# Side-chain substitutions in a minibinder against TPD1 protein homolog 1-like

The target was TPD1 protein homolog 1-like, from Pentapetalae.

Target sequence: MNRIGGECSKDDVAIYQGPTEPLPDGVPTYTVQILNVCASDCSISDIHVSCGWFSSARLVNPSVFRRIYYDDCLVNDGNALGPGDGISFQYANSFPYPLSVSAVSC

Starting sequence of the minibinder: QKYSKAEKFLIELEKLRKQSMEDIKNGKASAKKIEKAFDKLAKKYPDQVDEDFYLDLKILKEMAQ

Structure prediction before any mutation:
């Protein structure tokens, strides 16, 4: 059987990013949502995101999202997102960072 | 438009990151030159440097070797 519980790929993780209200001092902000959109009962862990030199003028909770090397950001401290689960955070910078899923573990 | 000190620092750091990566790609970087450029930025924004700043420096020096 080709469909097996727990089987997944990086395409089963969706990233949404959009601008949000700037900080009081005018610094732009962006909201990011990262969701497990697997149609089966996939639990997805060790999610890595290609994020360039990701930086924020405001602290982003490092257990939610942090850069661990160049172009390598860790989601949810490596912990699994269950089916339909996700994380959300906001960051502040003069420009948005392009974000894409680079690796997952099933 | 007025920028916070933190935003000005991040703008300059991003420019330095991009320039350093370009110099590495073109074979024109050295760890010493990158360290010198980072030191200059740190002197300009002493209250803004943090662990990410020094991580960036370490990564770029490794890439330049």
């Amino acid at each position: 059987m080709n469909r097996i519980g727990g089987e997944c790929s990086k395409d089963d993780v969706a990233i949404y990013q959009g601008p949000t209200e700037p900080l009081p001092d005018g610094v732009p902000t962006y909201t990011v949502q990262i969701l497990n959109v697997c149609a089966s009962d996939c639990s997805i862990s060790d999610i890595h995101v290609s994020c360039g030199w990701f930086s924020s003028a405001r602290l982003v909770n490092p257990s939610v999202f942090r850069r661990i090397y160049y172009d390598d950001c860790l989601v949810n401290d490596g912990n699994a997102l269950g089916p339909g689960d996700g994380i959300s955070f906001q960051y502040a910078n003069s420009f948005p960072y392009p974000l894409s899923v680079s690796a997952v573990s099933c | 438009q007025k920028y916070s000190k933190a935003e000005k620092f991040l703008i300059e750091l991003e420019k330095l990151r991009k320039q350093s990566m370009e110099d590495i790609k073109n074979g024109k970087a050295s760890a010493k030159k990158i360290e010198k450029a980072f030191d200059k930025l740190a002197k300009k924004y002493p209250d803004q440097v943090d662990e990410d700043f020094y991580l960036d420096l370490k990564i770029l020096k490794e890439m330049a070797q």

All structures and effects on binding described here came from computation, and none from measurement.

## 1. Asp56→Glu

In the first candidate, Asp56 on the binder's third helix was lengthened to glutamate. The aspartate had rested against the target's Trp53 and formed a salt bridge with its Arg67. The substitution was predicted to be severely damaging, and the starting sequence remained the working design. The candidate could not be placed on the target reliably, so its contacts were unknown. Since the charge was conserved, the position probably depended on the exact reach of the shorter side chain.

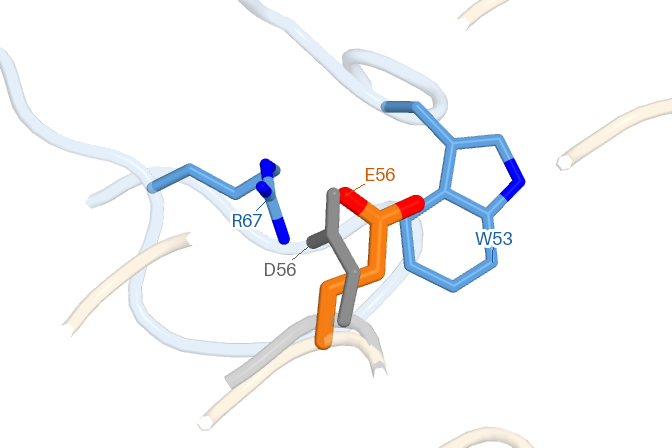
Asp56→Glu, laid onto the earlier design's pose near target Trp53 and Arg67, with the old side chain in gray, the new one in orange and the target's residues in blue. These views use one predicted model apiece and draw its polar contacts as dashes; a bond that most other predictions lack is treated as absent in the text.

## 2. Glu62→Asp

Further along the third helix, Glu62, which only grazed the target's Tyr69, was shortened to aspartate. The prediction was that this would be damaging, and it was not retained. Again no dependable binding arrangement emerged. So marginal a contact did not explain the result, although aspartate's weaker preference for helices may have contributed.

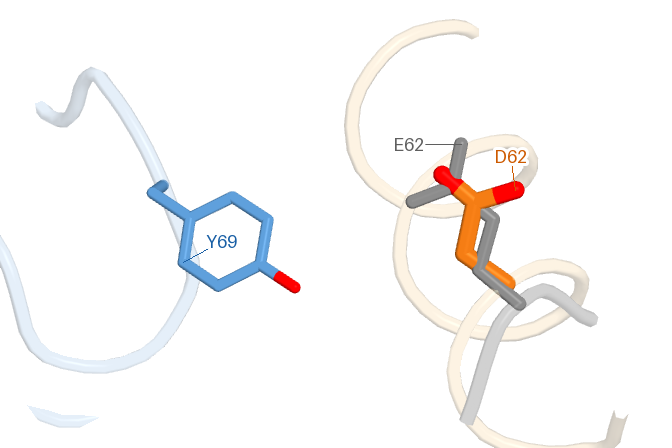
Glu62→Asp beside target Tyr69.

## 3. Gln1→His/Glu7→Tyr

This candidate altered two residues near the binder's N-terminus. Gln1 had no lasting contact with the target, while Glu7, on the first helix, lay against target Val27 and hydrogen-bonded to Ser94. Together the substitutions were predicted to be advantageous, and the candidate became the working design.

His1 now touched the target's Asp25, and Tyr7 lay across its Val27, Ala57 and Ser94. Elsewhere in the binder, Tyr3 gained contact with target Val27, Ser4 made a backbone hydrogen bond with target Asp25, and Glu14 hydrogen-bonded to target Asn93. An aromatic ring plausibly covered the small nonpolar valine and alanine better than a carboxylate had, but neither substitution was tested alone, so the credit could not be divided.

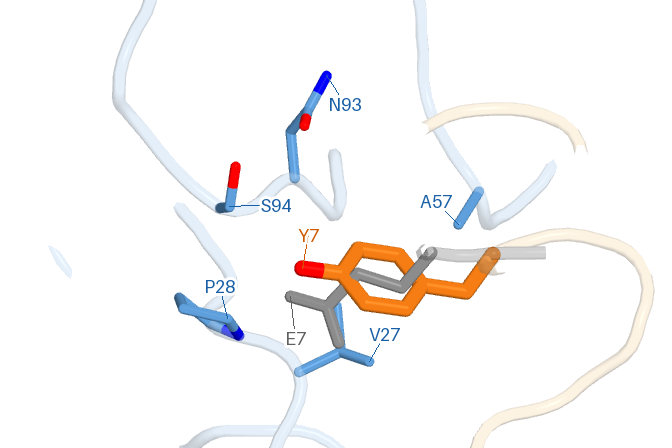
Glu7→Tyr among target Val27, Pro28, Ala57, Asn93 and Ser94.

## 4. Met63→Ile

Met63, near the end of the binder's third helix, leaned on the target's Tyr70. Replacing it with isoleucine was predicted to be damaging, so the methionine stayed. Ile63 kept no consistent contact with the target. Both residues are hydrophobic, which suggested that the shorter, β-branched isoleucine lacked the reach and flexibility to meet the ring.

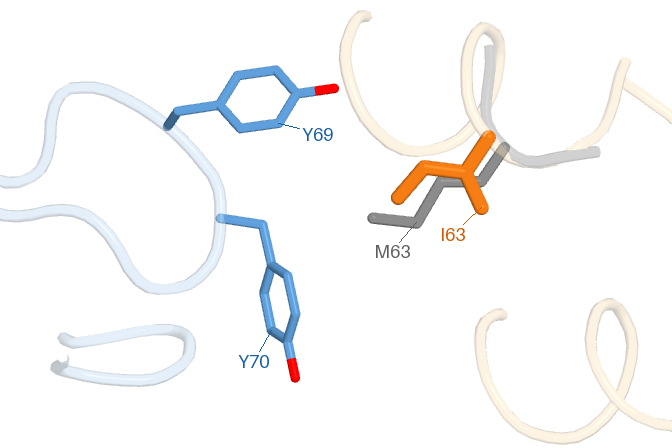
Met63→Ile near target Tyr69 and Tyr70.

## 5. Glu14→Arg

The charge was next reversed at Glu14, a first-helix residue that hydrogen-bonded to target Asn93 and Tyr97 and lay against Phe95. A damaging effect was predicted, and the working design was unchanged. Arg14 still touched Phe95 and hydrogen-bonded to Asn93 and now Ser94, but the bond to Tyr97 disappeared, as did the contact between binder Met21 and target Tyr70. Glutamate can accept a hydrogen bond from a tyrosine hydroxyl, whereas arginine's side chain is a donor, and the new bond apparently did not make up for the losses.

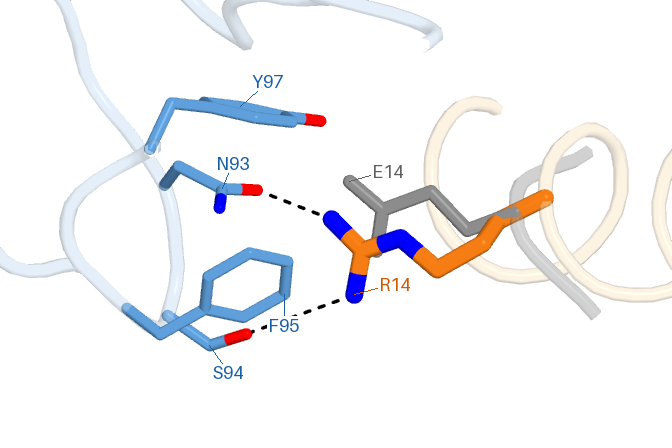
Glu14→Arg facing target Asn93, Ser94, Phe95 and Tyr97.

## 6. Leu55→Met

On the binder's third helix, Leu55 made contact with Ile68 in a strand of the target. Methionine here was predicted to be advantageous and was carried into the working design. Met55 kept the Ile68 contact and extended to the neighbouring Arg67. Its longer, unbranched chain probably followed the strand surface more closely while remaining nonpolar.

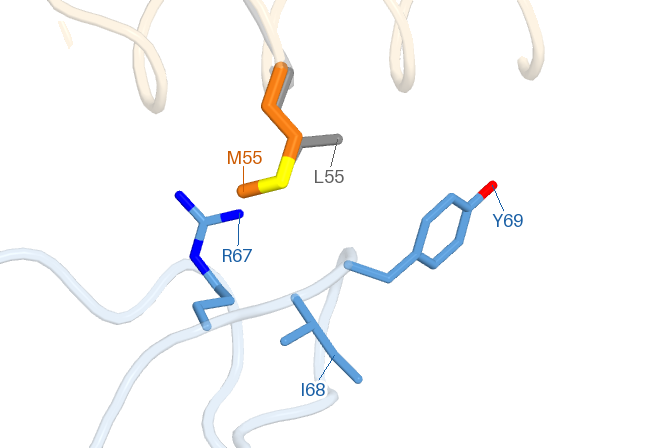
Leu55→Met alongside target Arg67, Ile68 and Tyr69.

## 7. Arg17→Asn

Arg17, on the binder's first helix, was replaced by asparagine. The arginine had lain against target Trp53 and hydrogen-bonded to that residue's backbone and to Ser55, while sitting close to the like charge of target Arg67. This candidate was predicted to be advantageous and took over as the working design.

Asn17 retained only the contact with Trp53. Nearby, binder Glu14 lost its hydrogen bond to target Asn93 but settled against Tyr97. Relief of the repulsion from Arg67 was the likeliest explanation, and would imply that the arginine's hydrogen bonds had not paid for its charge.

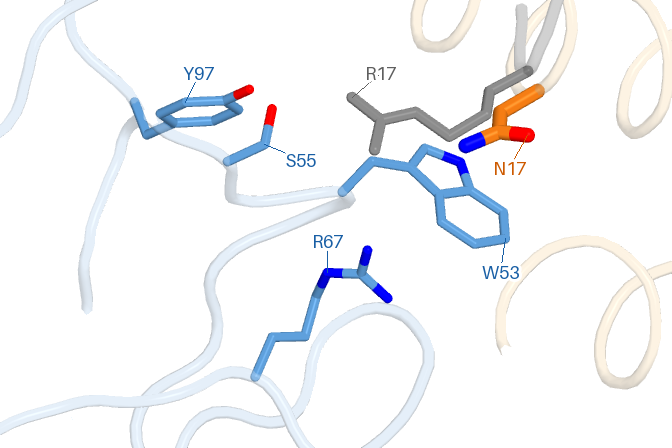
Arg17→Asn with target Trp53, Ser55, Arg67 and Tyr97.

## 8. Tyr3→Leu

Tyr3, in the binder's N-terminal loop, covered target Asp25 and Val27. Its exchange for leucine was predicted to be damaging and was set aside. Leu3 only brushed the same residues. Hydrophobicity alone therefore seemed insufficient, and the broad tyrosine ring was probably needed to span this target loop.

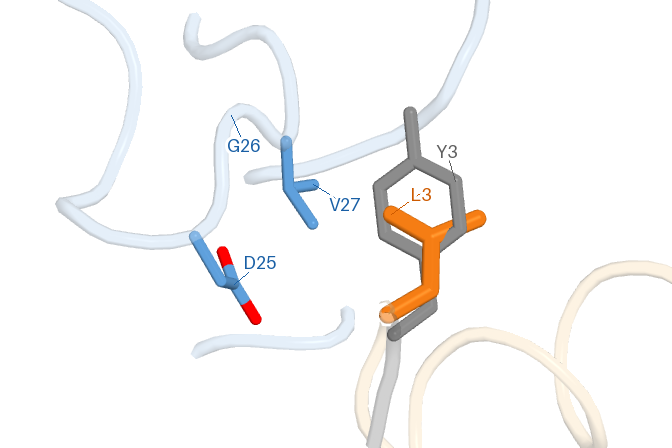
Tyr3→Leu over target Asp25, Gly26 and Val27.

## 9. Tyr3→Glu

The same binder tyrosine, lying on target Asp25 and Val27, was then changed to glutamate. This too was predicted to be damaging, and Tyr3 was kept. Glu3 formed no persistent contact with the target. Repulsion from Asp25 may have played a part, but the feature shared with the leucine candidate was loss of the ring.

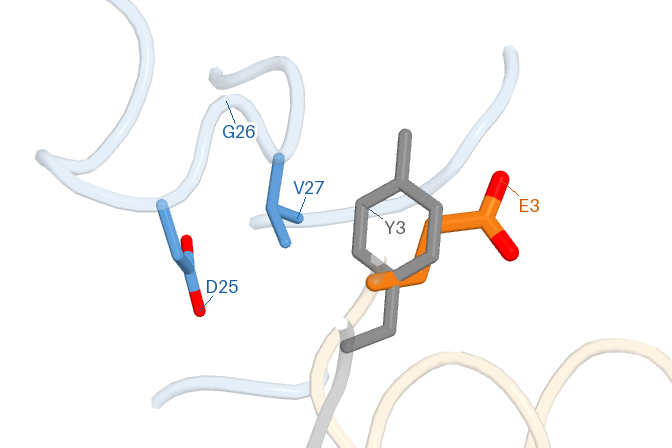
Tyr3→Glu over target Asp25, Gly26 and Val27.

## 10. Gln48→Glu

Gln48 occupied a binder loop and did not regularly touch the target. Glutamate was predicted to be tolerated, with essentially no change, and the working design kept its glutamine. Glu48 likewise stayed clear of the target, so the added charge presumably had little to act on.

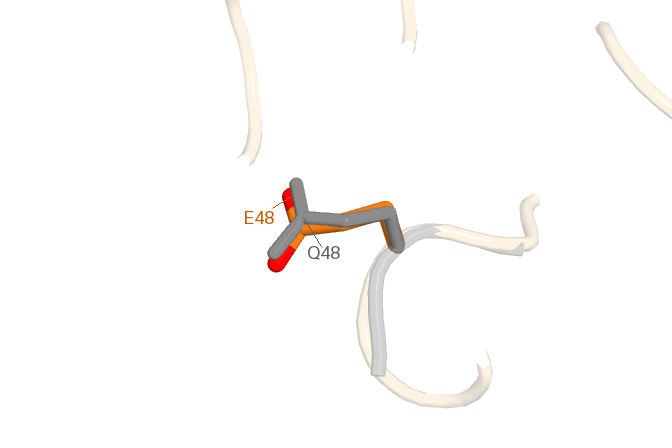
Gln48→Glu, with no target residue near enough to be drawn.

## 11. Asp56→Gln

Binder Asp56, still against target Trp53 and paired with Arg67, was replaced by the neutral glutamine. The predicted effect was severely damaging, and the candidate was discarded. Gln56 touched both target residues but could not form the salt bridge. Binder Asp52 paired with Arg67 instead, while binder Met55 lost contact with target Ile68. Evidently a salt bridge from another position was no adequate replacement. Taken with the glutamate candidate, this suggested that aspartate's short length mattered, probably together with its charge.

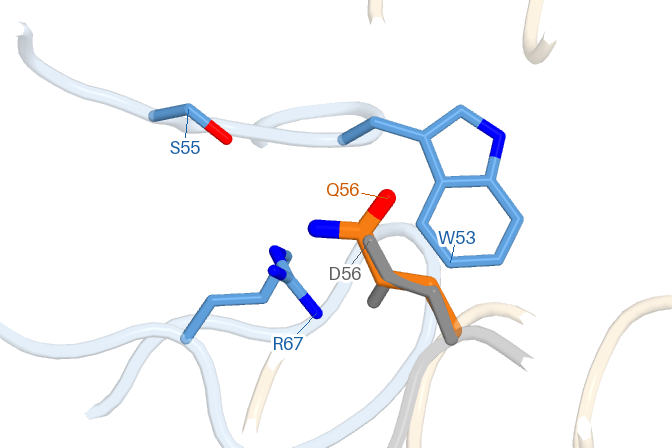
Asp56→Gln near target Trp53, Ser55 and Arg67.

## 12. Lys18→Arg/Met21→Glu

Two residues of the binder's first helix changed together. Lys18 had only glancing contact with target Trp53 and Phe95, whereas Met21 rested on both Trp53 and Tyr70. The pair was predicted to be highly damaging, and neither substitution was kept.

Arg18 lay against Phe95, and Glu21 hydrogen-bonded to Trp53 and Tyr70 while still resting on the latter. Binder Met55 again lost target Ile68. Placing a carboxylate between aromatic rings may have cost more in desolvation than its hydrogen bonds returned, although the effect of Glu21 was not separated from that of Arg18.

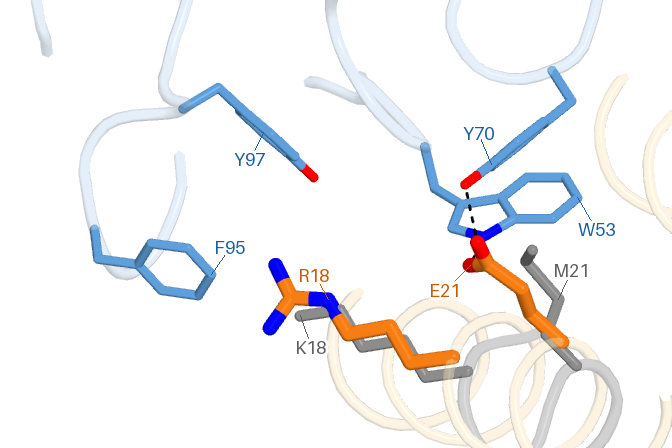
Lys18→Arg/Met21→Glu with target Trp53, Tyr70, Phe95 and Tyr97.

## 13. Leu60→Ile

Leu60, another third-helix residue against the target's Trp53, was exchanged for its isomer. Isoleucine was predicted to be tolerated, but offered no clear gain and was not adopted. Ile60 preserved the contact, and binder Glu14 also came to touch Trp53. Either branching pattern appeared to supply enough nonpolar surface for the indole ring.

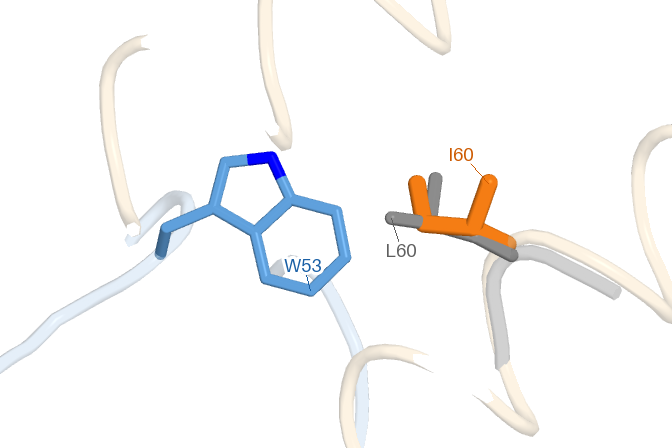
Leu60→Ile against target Trp53.

## 14. Glu62→Arg

Arginine was introduced in place of binder Glu62, which lay just within reach of target Tyr69. The substitution was predicted to be damaging, leaving the working design as it was. Arg62 had no stable partner on the target. The contacts offered little explanation, and charge alone could not account for this position, because the negatively charged aspartate had also fared worse.

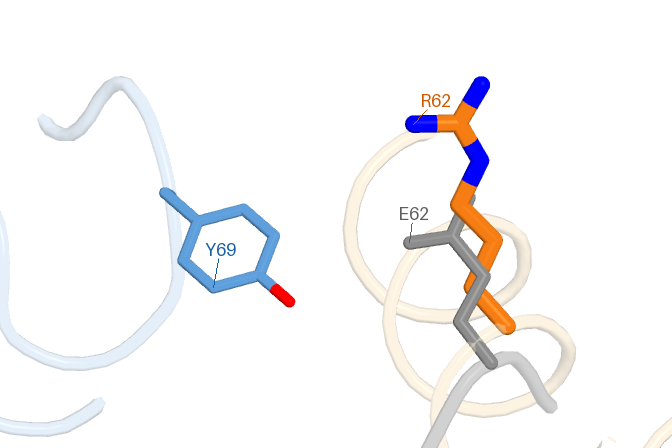
Glu62→Arg beside target Tyr69.

## 15. Lys5→Glu/Gln48→Glu

This candidate placed glutamate at Lys5 in the binder's first helix and at Gln48 in a loop, neither of which had sustained contact with the target. The combination was predicted to be tolerated, performing about as well as the working design, and was not taken forward. Both glutamates remained out of contact, suggesting that charge at these positions mattered little.

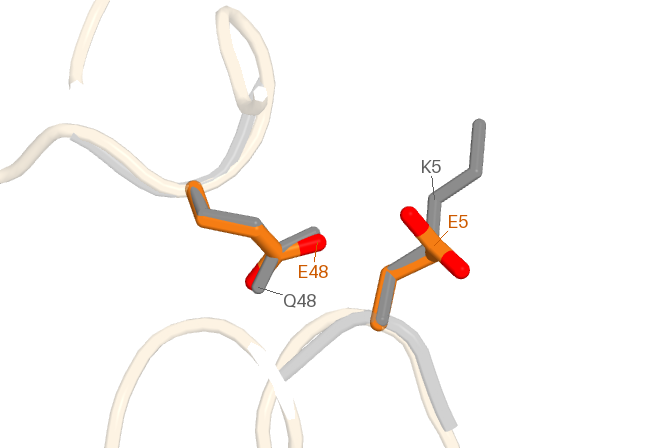
Lys5→Glu/Gln48→Glu, with no target residue close enough to appear.

## 16. Met55→Leu/Glu62→Lys

Binder Met55, which lay along target Arg67 and Ile68, was returned to leucine, and Glu62, at the edge of target Tyr69, became lysine. The prediction for the pair was damaging, and both existing residues were retained. Leu55 merely skimmed Arg67 and Ile68, and Lys62 held no regular target contact. Either could have contributed, since leucine had already been less favorable at position 55 and the other replacements of Glu62 had been unfavorable too.

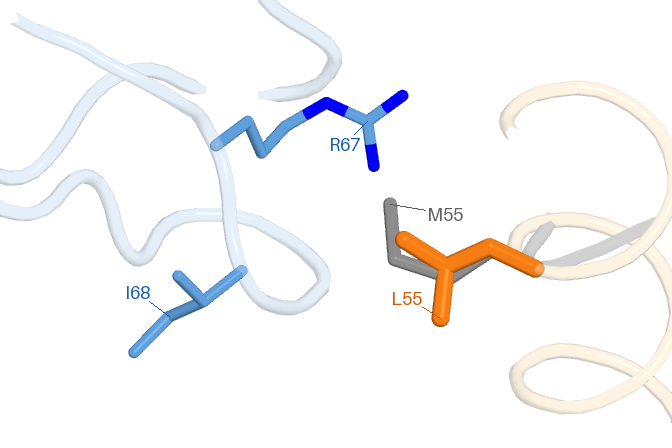
Met55→Leu beside target Arg67 and Ile68.

## 17. Glu14→Asn

Binder Glu14, by now lying against target Phe95 and Tyr97 and hydrogen-bonded to the latter, was changed to asparagine. This was predicted to be strongly damaging and was not kept. Asn14 hydrogen-bonded to target Ser55 and Asn93 but left both aromatic residues, while binder Leu10 gained contact with Asn93. The shorter side chain probably could not reach the rings. As with arginine, hydrogen bonds to other partners did not appear to compensate for losing Tyr97.

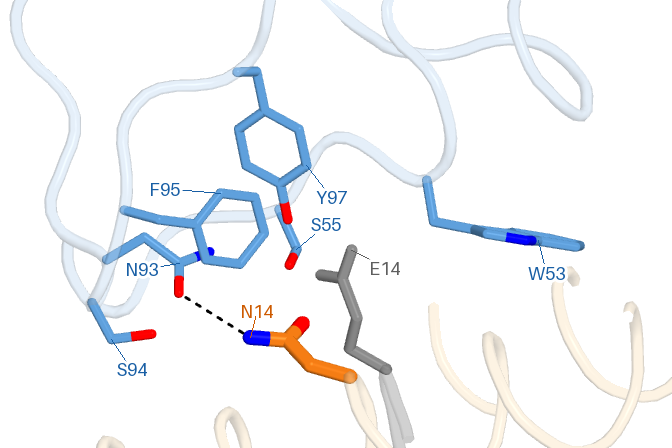
Glu14→Asn among target Trp53, Ser55, Asn93, Ser94, Phe95 and Tyr97.

## The resulting design and the target's preferences

The best design overall was that of candidate 7, carrying Gln1→His/Glu7→Tyr/Arg17→Asn/Leu55→Met. It was predicted to bind far better than the starting design, and its interface was modelled with confidence.

Final sequence: HKYSKAYKFLIELEKLNKQSMEDIKNGKASAKKIEKAFDKLAKKYPDQVDEDFYMDLKILKEMAQ

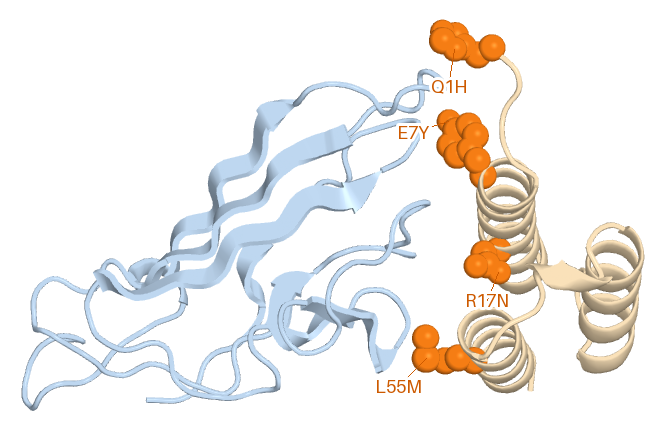
The whole final complex, with the target in pale blue, the binder in pale orange and the side chains that differ from the start as orange spheres.

The modelled interface centred on the target's Trp53, surrounded by binder Asn17, Met21, Asp56, Ile59 and Leu60. Here the predictions favored a largely nonpolar surround, with leucine or isoleucine at position 60, aspartate at 56 to pair with target Arg67, and a small neutral residue at 17 in place of a competing positive charge. Beside this centre they favored flexible methionines, at binder position 55 against target Arg67 and Ile68 and at 21 and 63 against target Tyr70, although Met21 was only ever replaced alongside another residue.

On the target's loops, the predictions favored glutamate at binder position 14, reaching Phe95 and Tyr97, and tyrosine at 3, covering Asp25 and Val27. Binder His1 and Tyr7, supported only as a pair, extended this coverage from target Asp25 to Ala57 and Asn93, while binder Leu10, never varied, lay along target Ser55 to Ala57. Binder positions 5 and 48 accepted glutamate, whereas position 62 favored its existing glutamate for reasons the contacts did not reveal.

The predictions argued against lengthening the binder's Asp56, with or without its charge, against shorter, branched side chains at 55 and 63, and against removing the ring at 3. They also disfavored trading contact with the target's aromatic residues for new hydrogen bonds.